The site on this HMA domain-containing protein from Actinomycetota poses a mixed chemical problem. A binder must cover a helix whose glycines offer no side chain to grip, meet the polar backbone of a neighboring strand, and accommodate an arginine on each.

The target sequence is: MSTTTYQVQGMTCGHCVGSVSREVGRLEGVTRVEIELVPDGVSTVTVTSAAPLETTQVALAVAEVGYELTGALS

The starting design, a 72-residue helical minibinder, is: SPSPYQIYLSLLDDYFDVIKIANPADLKRVDDAIDDMALEVNKVPDSELEAVVMRHRAAADVLVAEVKRNNQ

All complexes here are computed models, so the binding outcomes are predictions rather than measurements. Each mutant is compared with the parent sequence, meaning the best design up to that point.

The first change, p.Ala38Ser, adds a hydroxyl where binder helix 2 rests on target Val17. With it, predicted binding comes out stronger than for the parent sequence, and the change is carried forward. Ser38 still meets Val17, while binder Tyr8 and Leu49 now reach target Ser21 and Arg32, respectively, suggesting that the binder settles a little differently.

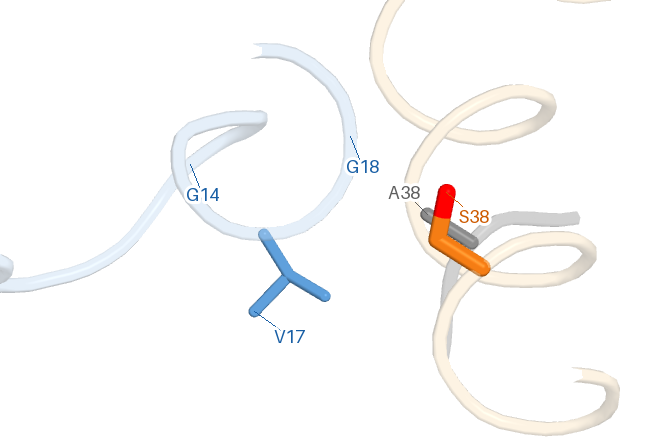
The p.Ala38Ser change, with the old side chain gray, the new one orange, and target Gly14, Val17 and Gly18 blue. These views use one predicted model apiece and draw its polar contacts as dashes; the description keeps to bonds found in a majority of the models.

In helix 1, p.Tyr5Asn replaces a tyrosine that lies across target Thr31, Arg32 and Val33 and hydrogen-bonds to the Val33 backbone. Binding is expected to decrease sharply relative to the parent sequence. The mutant cannot be placed reliably, perhaps because a short amide cannot cover the strand as the ring does.

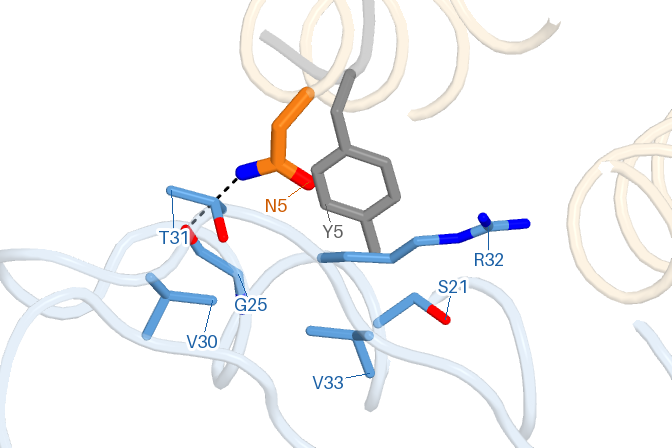
The p.Tyr5Asn change beside target Gly25, Thr31, Arg32 and Val33.

The change p.Ser38Leu enlarges the binder residue facing target Val17. With leucine, predicted affinity falls steeply. No dependable complex emerges, and since alanine and serine both fit, crowding is the likely cause.

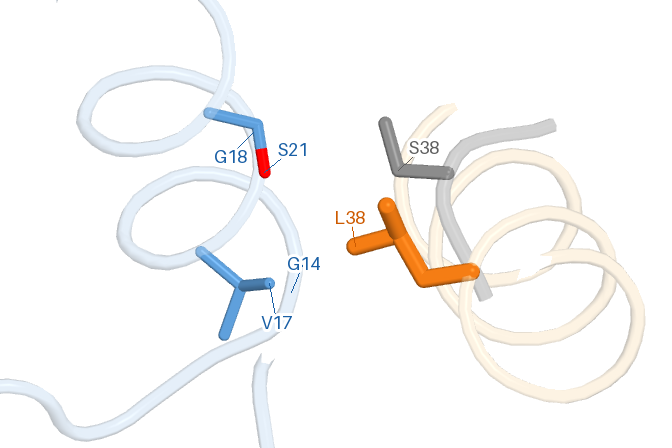
The p.Ser38Leu change with target Gly14, Val17, Gly18 and Ser21.

Binder Asn42, in helix 2, touches target Glu34 and Ile35 and hydrogen-bonds to the Ile35 backbone. Relative to the parent sequence, p.Asn42Asp seems in the model to strongly disfavor complex formation. Its binding geometry is uncertain. Aspartate keeps the shape but lacks the amide hydrogen-bond donor, and its charge may repel Glu34.

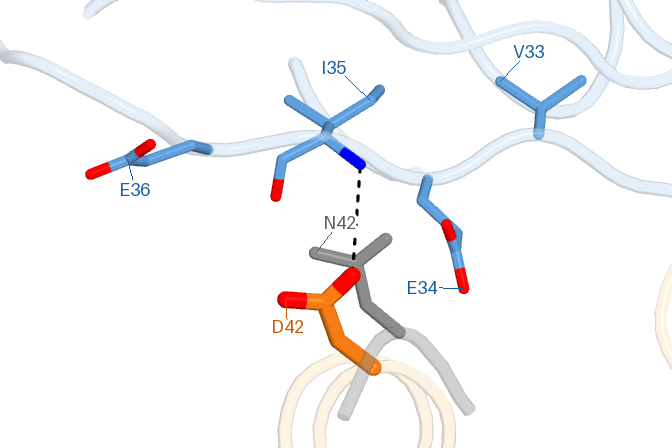
The p.Asn42Asp change along target Val33 through Glu36.

Earlier in helix 2, binder Asp35 meets target Gly14 and hydrogen-bonds to the His15 backbone. If p.Asp35Thr is engineered in, the target is predicted to find the binder a looser partner. Threonine retains both interactions, and binder Asp13 gains packing against target Arg22, but binder Tyr8 and Leu49 lose their contacts. The branched side chain may shift how the helices sit.

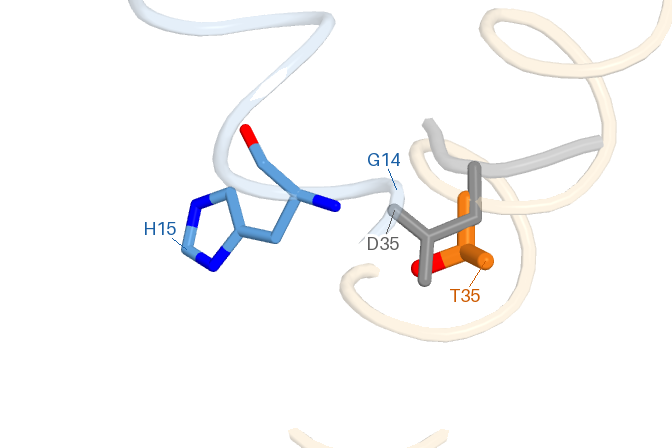
The p.Asp35Thr change next to target Gly14 and His15.

The change p.Asn42Val puts a branched hydrocarbon in place of the amide bonded to target Ile35. Introducing it greatly lowers computed affinity. Modeling gives no trustworthy arrangement, plausibly because valine can neither make that hydrogen bond nor reach far enough to compensate through packing.

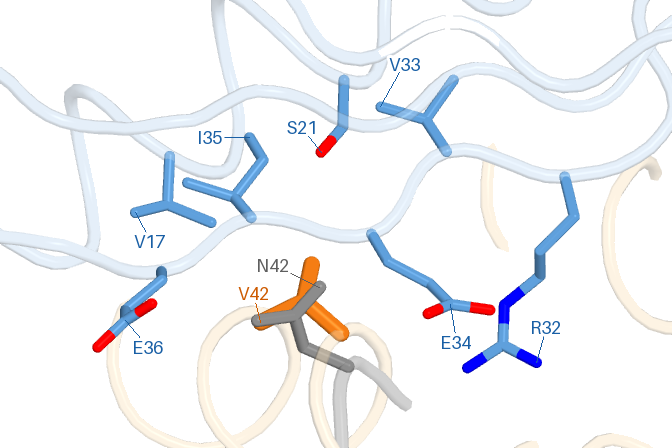
The p.Asn42Val change with target Val17, Glu34 and Ile35.

With p.Tyr5Ser, which trades the binder's ring over target Thr31 through Val33 for a small alcohol, predicted binding comes out far weaker than for the parent sequence. The binder has no well-defined position on the target. A hydroxyl on so short a side chain apparently cannot stand in for tyrosine.

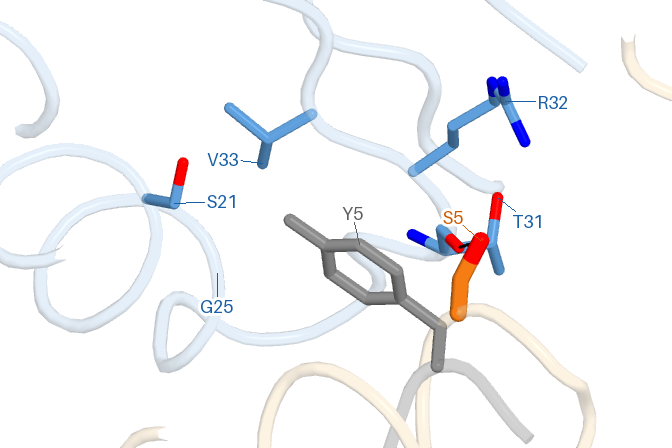
The p.Tyr5Ser change near target Thr31, Arg32 and Val33.

Binder Val41, in helix 2, hydrogen-bonds to target Arg32 through its own backbone. For the p.Val41Ile mutant, binding is expected to decrease relative to the parent sequence. That bond persists and the other contacts are unchanged, so they do not explain the loss.

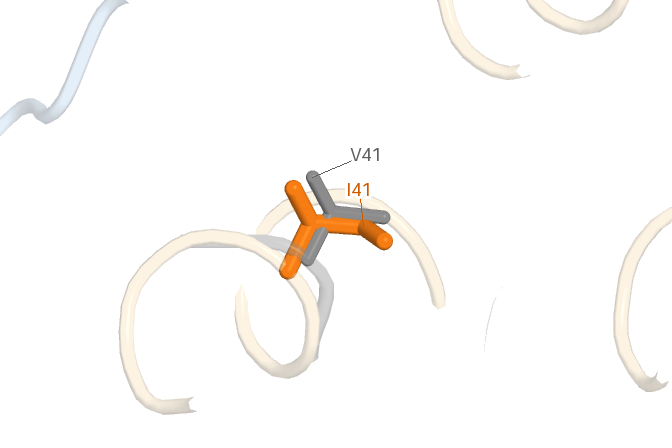
The p.Val41Ile change, with no target residue near enough to draw.

With p.Asn42Met, a flexible, nonpolar chain replaces the amide beside target Glu34 and Ile35, and modeled affinity falls. Methionine touches both residues and target Val17, but loses the Ile35 hydrogen bond. Binder Asp35 and Leu39 gain interactions with target Gly14, while binder Tyr5 leaves target Thr31 and the backbones of binder Val41 and Val44 release target Arg32. Added packing seems to repay the lost bonds only in part.

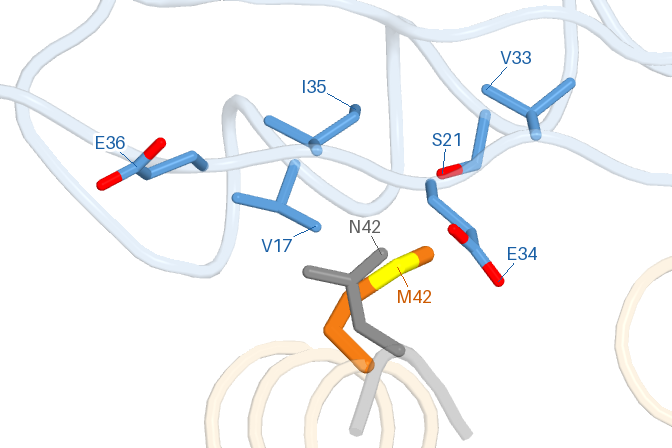
The p.Asn42Met change among target Val17, Glu34 and Ile35.

Binder Phe16, in helix 1, covers His15, Gly18, Ser19 and Arg22 on the target helix. Relative to the parent sequence, p.Phe16Gln is predicted to disfavor complex formation heavily. No convincing bound structure results, which suggests that this shallow patch needs a broad, nonpolar face.

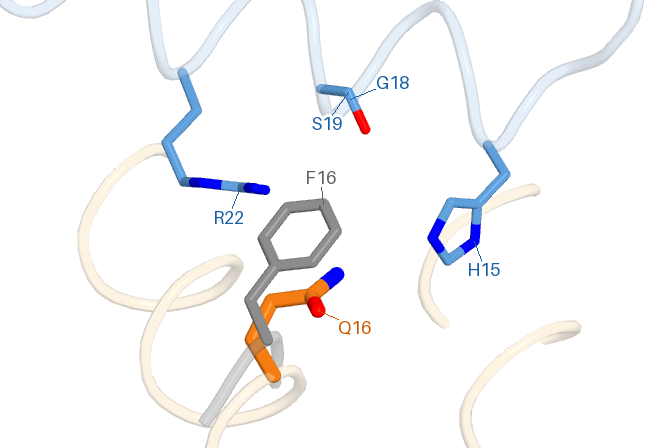
The p.Phe16Gln change over target His15, Gly18, Ser19 and Arg22.

A turn away, binder Asp13 forms a salt bridge with target Arg22. If p.Asp13Asn is built in, the target is expected to find the binder a much looser partner. The model cannot settle on a placement. Because asparagine is nearly the same size, the missing charge is the probable reason.

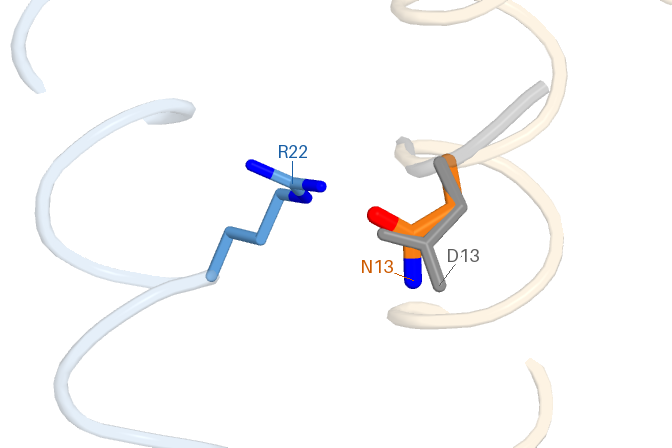
The p.Asp13Asn change, laid onto the parent's pose, with target Arg22.

The change p.Phe16Asn swaps the ring spanning target His15, Gly18, Ser19 and Arg22 for a short amide. Introducing it lowers predicted affinity. Only the Arg22 contact survives, again pointing to lost coverage, although the contacts do not show why asparagine costs less than glutamine.

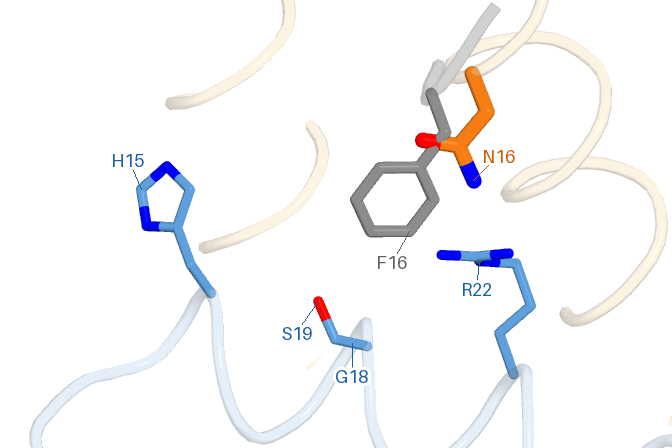
The p.Phe16Asn change facing target His15, Gly18, Ser19 and Arg22.

With p.Asp35Tyr, a large ring replaces the carboxylate at target Gly14 and His15, and computed binding comes out much weaker than for the parent sequence. Tyrosine touches target Gly14 and Leu37, and binder Asp31 takes over the bond to the His15 backbone. Binder Tyr8 and Ser38 part from target Ser21 and Val17, as though the bulk wedges the surfaces apart.

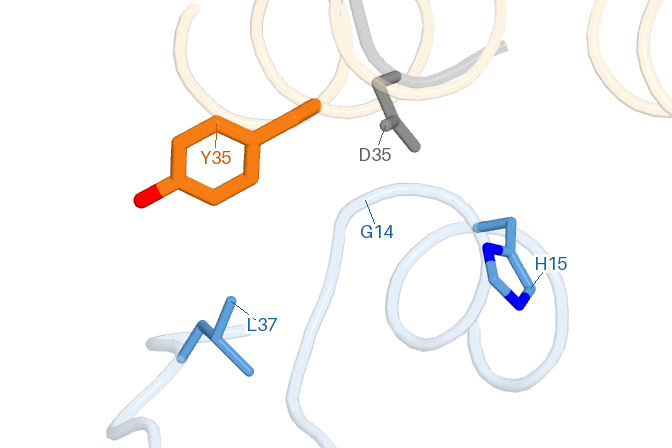
The p.Asp35Tyr change with target Gly14, His15 and Leu37.

The change p.Tyr5Phe removes the hydroxyl from the binder residue that lies on the target strand and bonds to its Val33 backbone. Binding is expected to increase greatly, and this mutant becomes the parent sequence. The hydrogen bond is gone, yet the ring keeps target Thr31, Arg32 and Val33 and adds Gly25. Binder Asp35 and Leu39 gain interactions with target Gly14, while binder Val41, Val44 and Leu49 let go of Arg32. The ring probably seats better without a hydroxyl that must shed water and align with a partner.

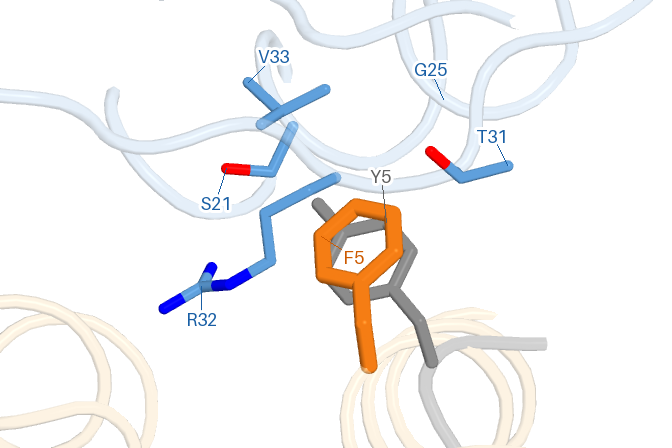
The p.Tyr5Phe change against target Gly25, Thr31, Arg32 and Val33.

Binder Leu9, in helix 1, rests on target Gly25. With p.Leu9Asp, predicted affinity falls drastically. No reliable docking is found, likely because a carboxylate pressed against glycine loses its water without gaining a countercharge.

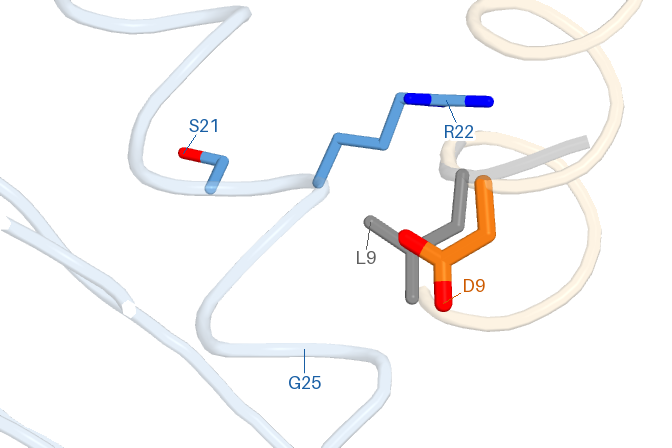
The p.Leu9Asp change, laid onto the parent's pose, with target Ser21, Arg22 and Gly25.

The change p.Leu9Phe offers the same target Gly25 an aromatic ring in place of leucine. Relative to the parent sequence, it seems in the model to strongly disfavor complex formation. Phe9 reaches target Gly25 and Val33, and binder Leu12 picks up target Ser21, but binder Phe5 loses target Gly25 and Thr31. The two rings appear to compete for one patch.

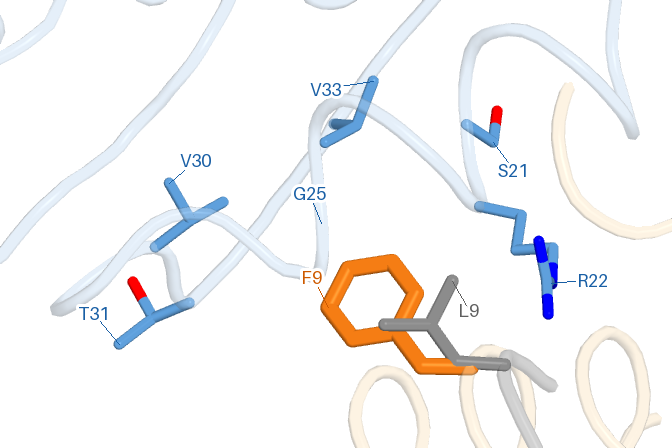
The p.Leu9Phe change near target Ser21, Gly25, Thr31 and Val33.

Binder Asp35 now sits against target Gly14 and hydrogen-bonds to its backbone. If p.Asp35Gly is engineered in, the target is predicted to find the binder a tighter partner, and the change is kept. Glycine only grazes target Gly14 and His15, while binder Asp31 contacts and hydrogen-bonds to His15. Removing the side chain may allow a closer approach, consistent with the poorer showing of threonine and tyrosine.

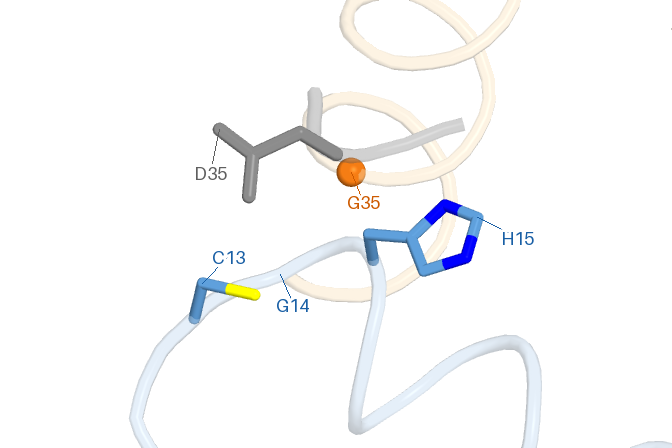
The p.Asp35Gly change beside target Cys13, Gly14 and His15.

The best design overall combines p.Tyr5Phe, p.Asp35Gly and p.Ala38Ser. It has a confidently modeled interface and is predicted to bind far better than the starting design.

Its sequence is: SPSPFQIYLSLLDDYFDVIKIANPADLKRVDDAIGDMSLEVNKVPDSELEAVVMRHRAAADVLVAEVKRNNQ

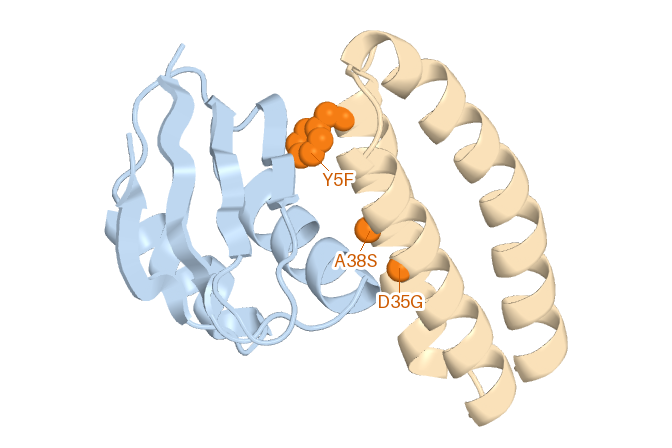
The final complex, with the target pale blue, the binder pale orange, and side chains that differ from the start as orange spheres.

For this target, the predictions favor a binder whose first helix supplies fitted nonpolar cover and a well-placed charge. That means Phe5 across target Gly25 and the strand, Leu9 on target Gly25, Phe16 over the target helix, and Asp13 paired with target Arg22. On helix 2 they favor small residues, Gly35 and Ser38, opposite target Gly14 and Val17, and the neutral amide of Asn42 at the target Ile35 backbone. Binder Leu12 on target Gly18 and Arg22, and the salt bridge from binder Asp46 to target Arg32, also belong to the interface but are untested.

The predictions argue against polar replacements at binder positions 5, 9 and 16, an aromatic ring at 9, loss of the charge at 13, added bulk at 35, 38 or 41, and acidic or nonpolar residues at 42. Hydrogen bonds are best judged individually: the models favor keeping the one from position 42, but prefer side chains that forgo those from positions 5 and 35.